# Fitting a nanobody to acyl carrier protein

How does a binder grip a hydrophobic patch surrounded by charge? On this face of acyl carrier protein, leucine, valine and methionine lie among glutamates, with lysines nearby. Covering the nonpolar groups is favorable, but taking water away from their charged neighbors is costly.

The target sequence is: MSDQIFQRVKQIIVKQLGVDEDKVTLEARFIDDLGADSLDTVEVVMAFEEEFGCEISDDASQKIMSVQDAVSFLSENATK

The starting nanobody is: EVQLVESGGGQVETGGSLRLSCQASGSTFSSYSMAWFRQRPGKEREFVATIKSDTGRITYGSSVKGRFTISRDNAKSTVYLQMNSLKPEDTAVYYCYAYTWDDKSWGQGTQVTVSS

Predicted structure:
């Protein structure tokens, strides 16, 4: 389950940010490691909501800084 | 691929109202979640509102909640933003945004100016 969530998160990140799949590790940080700007992170979070069928509040999205943060949040909140 | 064209921007006094429209073409509109963003002078583009395609769930940015209303008409391939109780801080270029988990498209933007 968590590995399937990580793979789905990774594919979204690759698609949205245009990064190499190899760079998307659990430890990778969106801004610092994956080259995202602030608008990129909003778009990525919105794509997560679409894929996983959940709502990610402004407060929660501010705490999602790394791939692991996203996987952890989505593991608890995904409906799909 | 979806193309988006905003309209309805203009100049309005503080306390006034405007209604923005965004016409979509090229793809099945009903499959896309729709959103409005804005870019205030000297600031980064920021989220205003979204309406989800699957559930119809609506979410607003905190600075506009209670004053702005997003809606959509799938038969007309159009999303709307009704803006009430406008403030000078709402002065911005407003952008329509269409998205799925693997696709996204931006409109060209429409200027809204709220004068004192």
């Amino acid at each position: 389950m968590s590995d399937q969530i990580f793979q789905r998160v990774k594919q979204i990140i690759v698609k949205q940010l245009g990064v190499d799949e190899d760079k998307v590790t659990l430890e990778a940080r969106f801004i610092d490691d994956l080259g995202a700007d602030s608008l990129d992170t909003v778009e990525v979070v919105m794509a997560f909501e679409e894929e996983f069928g959940c709502e990610i509040s402004d407060d929660a999205s501010q705490k999602i800084m790394s791939v692991q943060d996203a996987v952890s949040f989505l593991s608890e909140n995904a409906t799909k | 691929e979806v193309q988006l064209v905003e309209s309805g921007g203009g100049q309005v006094e503080t306390g006034g109202s405007l209604r923005l429209s965004c016409q979509a073409s090229g793809s099945t509109f009903s499959s896309y979640s729709m959103a409005w963003f804005r870019q205030r002078p000297g600031k980064e583009r920021e989220f205003v509102a979204t309406i989800k395609s699957d559930t119809g769930r609506i979410t607003y940015g905190s600075s506009v909640k209670g004053r702005f209303t997003i809606s959509r008409d799938n038969a007309k391939s159009t999303v709307y933003l009704q803006m009430n109780s406008l403030k000078p801080e709402d002065t911005a270029v407003y952008y329509c945004y269409a998205y799925t988990w693997d696709d996204k498209s931006w409109g060209q933007g429409t200027q809204v100016t709220v004068s004192s």

Every structure here, and every gain or loss in binding, is calculated rather than measured. Residues are numbered sequentially along each chain, without an antibody numbering scheme.

Initially, the nanobody's framework residues F37, R45, F47 and W106 cover the target's L39, V42 and M46, while its binding loops, CDR1 to CDR3, meet M46 and the surrounding charges. Each candidate is made from the best design so far, the incumbent, and compared with it.

## D to K at position 54, W to I at position 101

What follows from reversing a CDR2 charge and shrinking a CDR3 side chain? Predicted affinity falls sharply. In the incumbent, D54 forms a salt bridge with target K80, and W101 rests against target E51. The candidate cannot be placed reliably. Repulsion from K80 is plausible, but either change could be responsible.

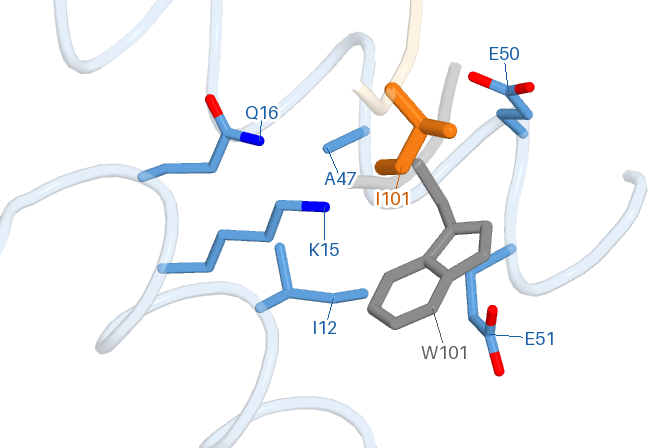
W to I at position 101, with the old side chain gray, the new one orange and target residues, including I12, E50 and E51, blue. Each close-up shows one of several predicted models, with close polar atoms joined by dashes; the discussion ignores those that don't recur across predictions.

## Y to F at position 99

Does removing this CDR3 hydroxyl matter? Predicted binding is greatly reduced. The binder's Y99 lies against M46 and E50 on a target helix. Phenylalanine keeps the ring, yet yields no dependable complex. The hydroxyl may suit this boundary between nonpolar and charged surface, though the contacts do not establish why.

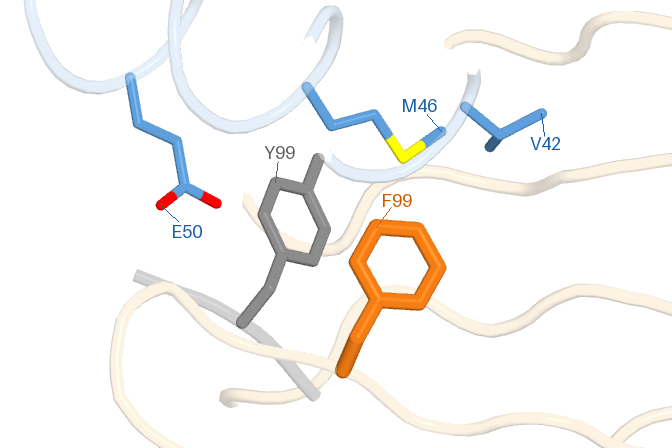
Y to F at position 99, beside target V42, M46 and E50.

## K to E at position 52, K to R at position 104

What happens when one lysine becomes acidic and another stays basic? The candidate ranks lower. The incumbent's K52 pairs with target E49 and E50, and its K104 with target E43. The new geometry is uncertain, but a glutamate at 52 would probably face like charges. Arginine's share is unknown.

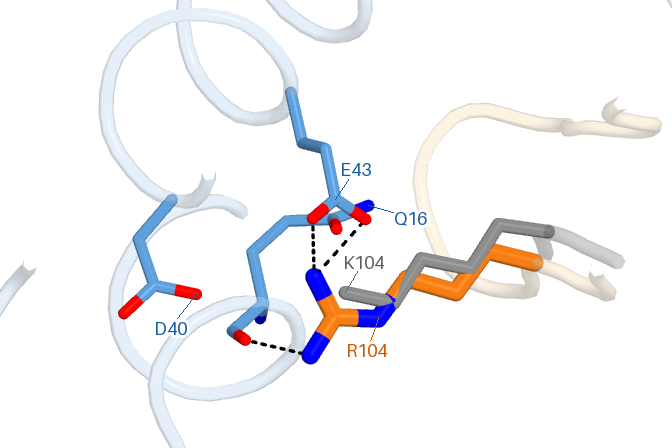
K to R at position 104, near target Q16, D40 and E43.

## K to L at position 52, W to F at position 101

How do leucine and phenylalanine fare here? Together they are expected to hurt. L52 gives up lysine's salt bridges and finds no lasting partner. F101 exchanges target E51 for packing against I12 and a backbone hydrogen bond to Q16, while binder R57 loses its salt bridge to target E55. The new contacts apparently fail to repay the lost charge pairs.

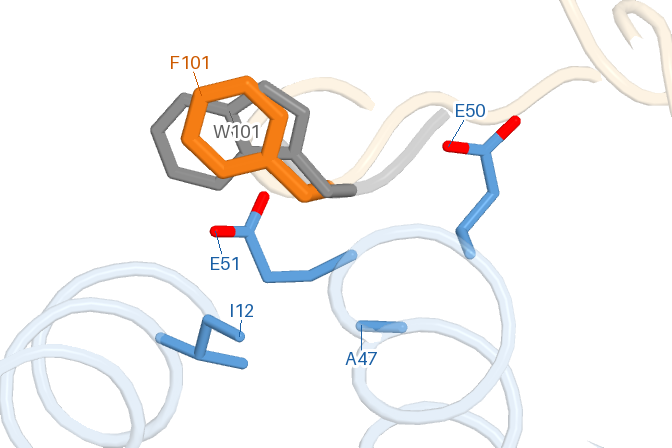
W to F at position 101, among target I12, A47, E50 and E51.

## R to I at position 57, W to S at position 101

What comes of trimming two large side chains? Predicted affinity rises sharply, and this candidate becomes the incumbent. I57 still lies against target E55, without arginine's salt bridge. S101 nestles against target E50 and E51 and makes a hydrogen bond to E51 that tryptophan lacks, although binder K52 loses its bridge to E50. A small hydrogen-bond donor plausibly suits this acidic spot, but the credit belongs to the pair.

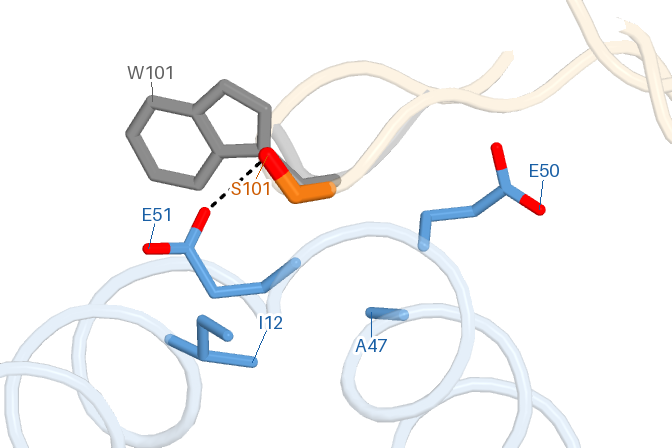
W to S at position 101, with target I12, A47, E50 and E51.

## S to T at position 33, Y to S at position 97

How does the complex take an added methyl in CDR1 and a ring removed from CDR3? The pair is predicted to destabilize it severely. Binder S33 hydrogen-bonds to target E50, and binder Y97 spans target E43 and M46. With no trustworthy placement for the candidate, crowding at 33 and lost packing at 97 both remain possible.

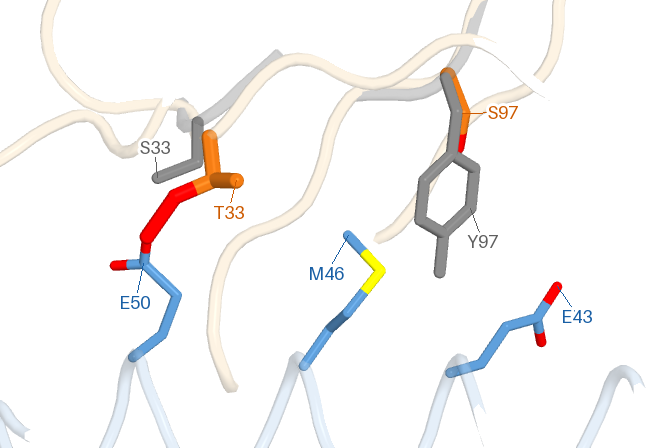
S to T at position 33 and Y to S at position 97, near target E43, M46 and E50.

## I to M at position 57, Y to W at position 99

What do a flexible chain and a larger ring bring? This candidate ranks far lower. The incumbent's I57 touches target E55, and its Y99 covers target M46 and E50; where the replacements sit is unresolved. Tryptophan may fit tyrosine's place poorly, though methionine could also contribute.

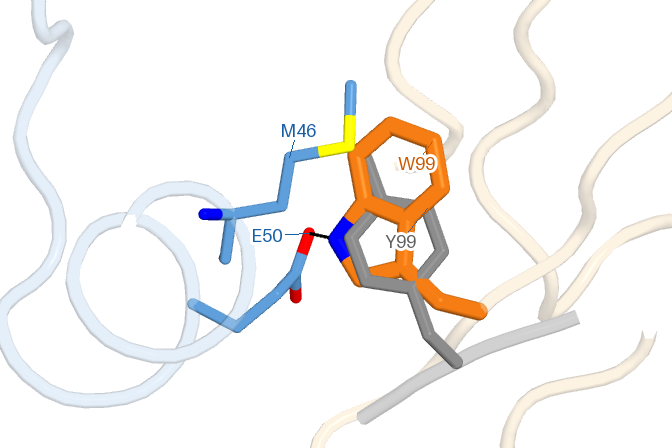
Y to W at position 99, beside target M46 and E50.

## D to E at position 54

Does lengthening this CDR2 acid make a difference? Predicted binding is improved, and E54 is carried forward. Like aspartate, it forms a salt bridge with target K80, so the partner alone does not explain the gain. The extra methylene may let the charges meet with less strain.

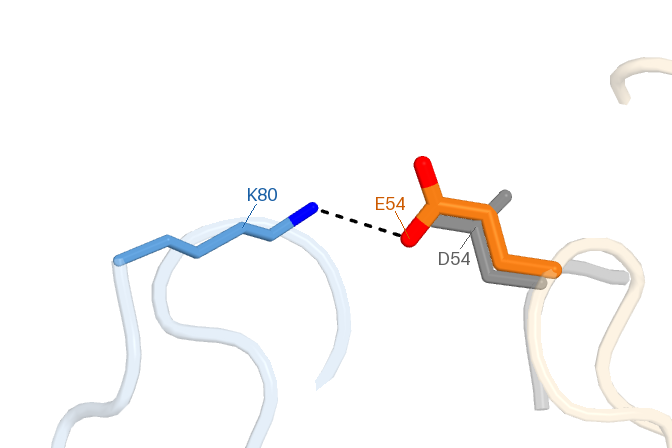
D to E at position 54, with target K80.

## S to Q at position 53, Y to I at position 99

What about a longer polar residue in CDR2 with a branched one in CDR3? Predicted affinity falls steeply. Binder S53 only grazes target E50, whereas Y99 sits against both M46 and E50. The candidate has no reliable bound structure. Losing tyrosine is the likelier cause, given the phenylalanine result, but it is not isolated here.

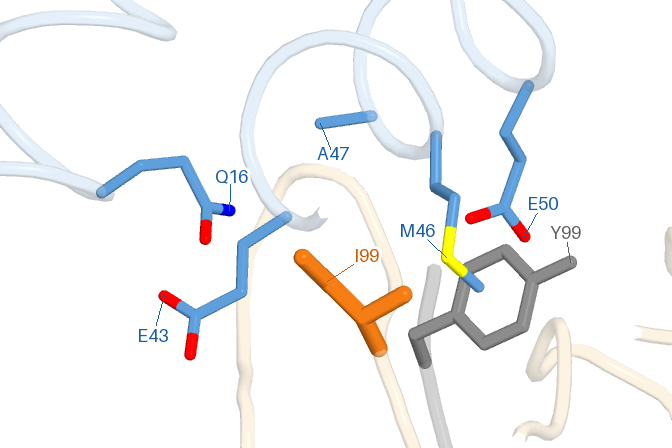
Y to I at position 99, near target E43, M46, A47 and E50.

## I to V at position 57, S to V at position 101

How does valine serve at both positions? It is expected to hurt considerably. V57 scarcely reaches target E55, and binder K52 loses the salt bridge it makes to E55 in the incumbent, while gaining packing against target E49. V101 still touches target E50 and E51 but lacks serine's hydrogen bond. Covering carboxylates without offering a donor may be part of the cost.

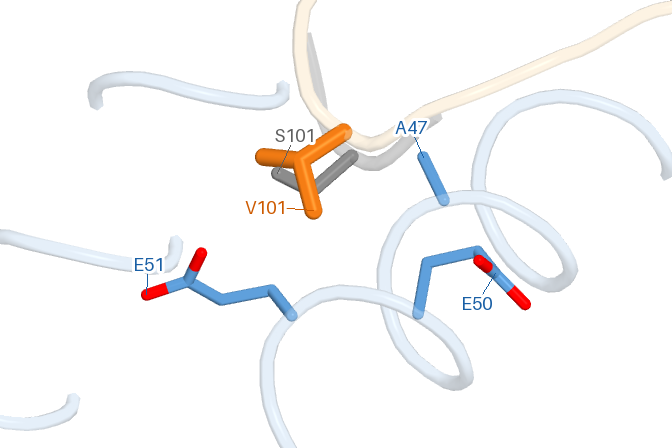
S to V at position 101, beside target A47, E50 and E51.

## Y to F at position 99, S to Y at position 101

What if the loop carries its tyrosine two places later? The candidate ranks much lower, and its placement is uncertain. It repeats a change already unfavorable alone, beside target M46 and E50. It also swaps the serine bonded to target E51 for a bulky ring, whose separate effect is unknown.

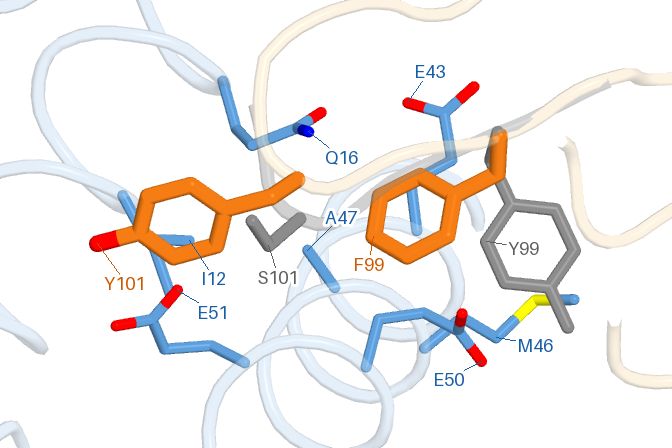
Y to F at position 99 and S to Y at position 101, laid onto the earlier design's pose near target M46, E50 and E51.

## Y to P at position 99

What does proline do here? Predicted binding is heavily reduced, and no convincing complex emerges. Proline removes the aromatic ring that meets target M46 and E50. It also constrains the backbone and lacks an amide hydrogen, so it may distort CDR3.

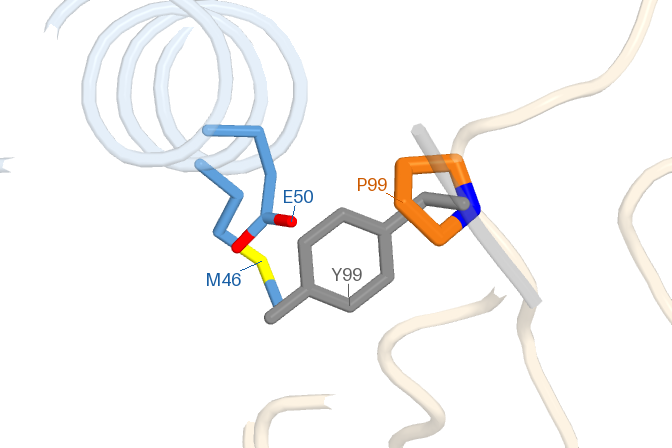
Y to P at position 99, overlaid on the earlier design's pose beside target M46 and E50.

## Y to S at position 97, K to T at position 104

How do two short hydroxyl side chains perform in CDR3? They are predicted to destabilize the complex greatly. S97 loses tyrosine's packing against target E43 and only brushes M46. T104 still touches E43 but lacks lysine's salt bridge to it and hydrogen bond to target Q16.

Elsewhere, binder F37 leaves target L39, binder K52 switches from target E55 to E50, and binder E44 and F47 gain packing against target S38 and D58, respectively. The interface seems to shift without making up for the lost reach.

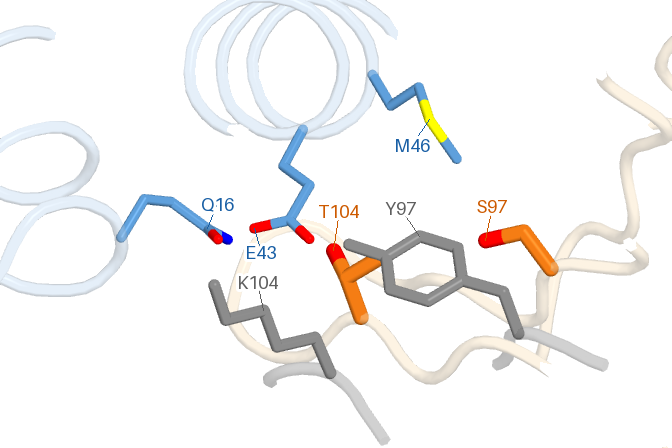
Y to S at position 97 and K to T at position 104, with target Q16, E43 and M46.

## Y to V at position 97, K to R at position 104

What if those positions instead keep nonpolar surface and positive charge? Predicted affinity again falls a long way. The incumbent's Y97 and K104 converge on target E43, while the candidate's contacts cannot be assigned. Shape may matter as well as chemical class, although neither change is tested alone.

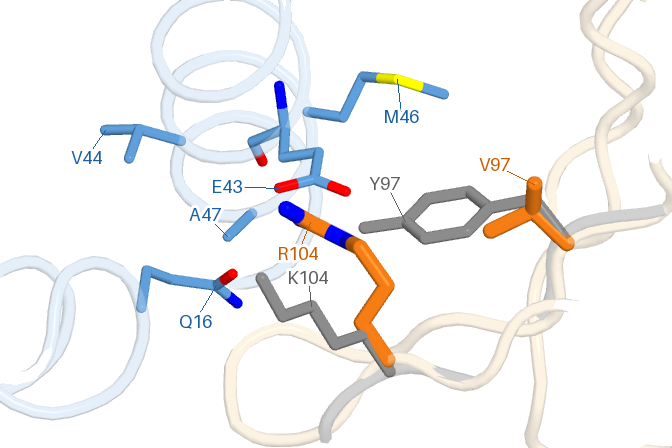
Y to V at position 97 and K to R at position 104, set on the earlier design's pose near target Q16, E43 and M46.

## T to K at position 59, D to W at position 102

What results from adding a lysine and replacing an acid with an aromatic ring? The candidate ranks higher and becomes the incumbent. Where T59 hardly meets target E55, K59 forms salt bridges with E49 and E55. Where D102 skims target K15, W102 lies against Q11 and K15. Both marginal positions become engaged, and the more positive net charge may suit the acidic target, but their contributions cannot be separated.

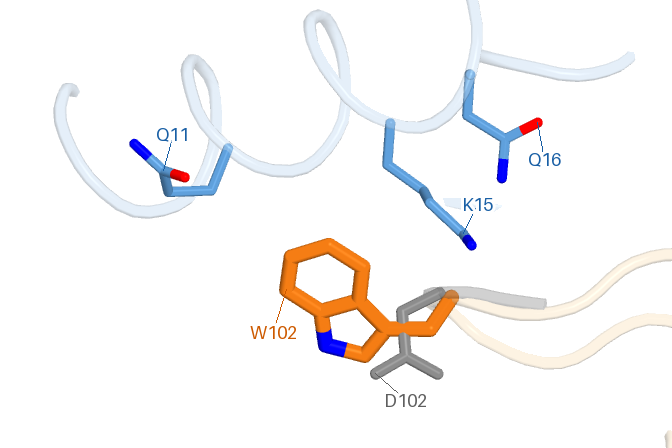
D to W at position 102, beside target Q11, K15 and Q16.

## Y to V at position 99

How does a compact hydrophobic residue compare with tyrosine? Predicted binding is strongly reduced, so the incumbent stays. Valine probably cannot span target M46 and E50 as Y99 does, though no dependable structure is available to show this.

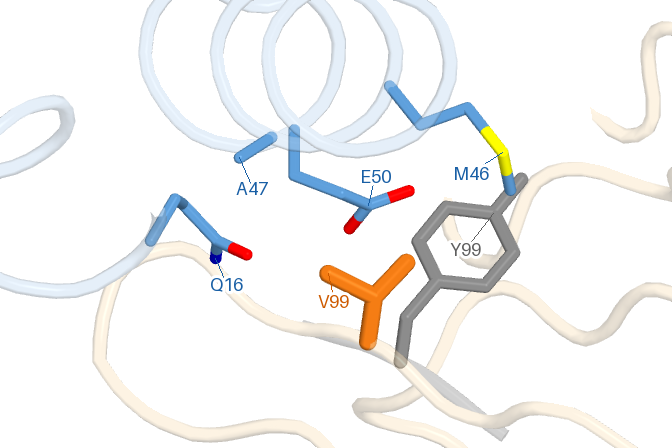
Y to V at position 99, among target Q16, M46, A47 and E50.

## What the target wants

The best design overall is: EVQLVESGGGQVETGGSLRLSCQASGSTFSSYSMAWFRQRPGKEREFVATIKSETGIIKYGSSVKGRFTISRDNAKSTVYLQMNSLKPEDTAVYYCYAYTSWDKSWGQGTQVTVSS

It ranks far higher than the start and carries D to E at position 54, R to I at position 57, T to K at position 59, W to S at position 101 and D to W at position 102.

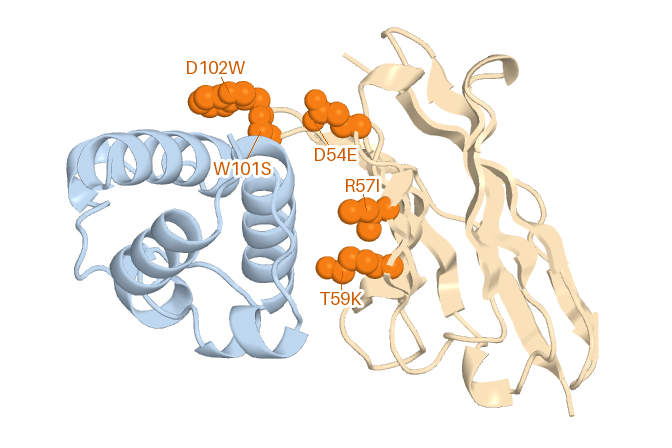
The final complex, with the target pale blue, the binder pale orange and side chains that differ from the start as orange spheres.

The predictions favor an aromatic center, with binder Y97 and Y99 over target M46 and its neighboring glutamates. The evidence is firmest for Y99, where even phenylalanine is costly. Framework F37, R45, F47 and W106 cover the hydrophobic patch, though no alternatives are tested.

Around that center, they favor complementary charges with enough reach: binder K52 and K59 toward target E49 and E55, K104 toward target E43, and E54 toward target K80. Paired changes also support isoleucine at 57, a small hydrogen-bond donor at 101 facing target E51, and a broad ring at 102 against target Q11 and K15. They argue against replacing either central tyrosine, reversing the paired charges, or covering the acids beside position 101 with a nonpolar side chain.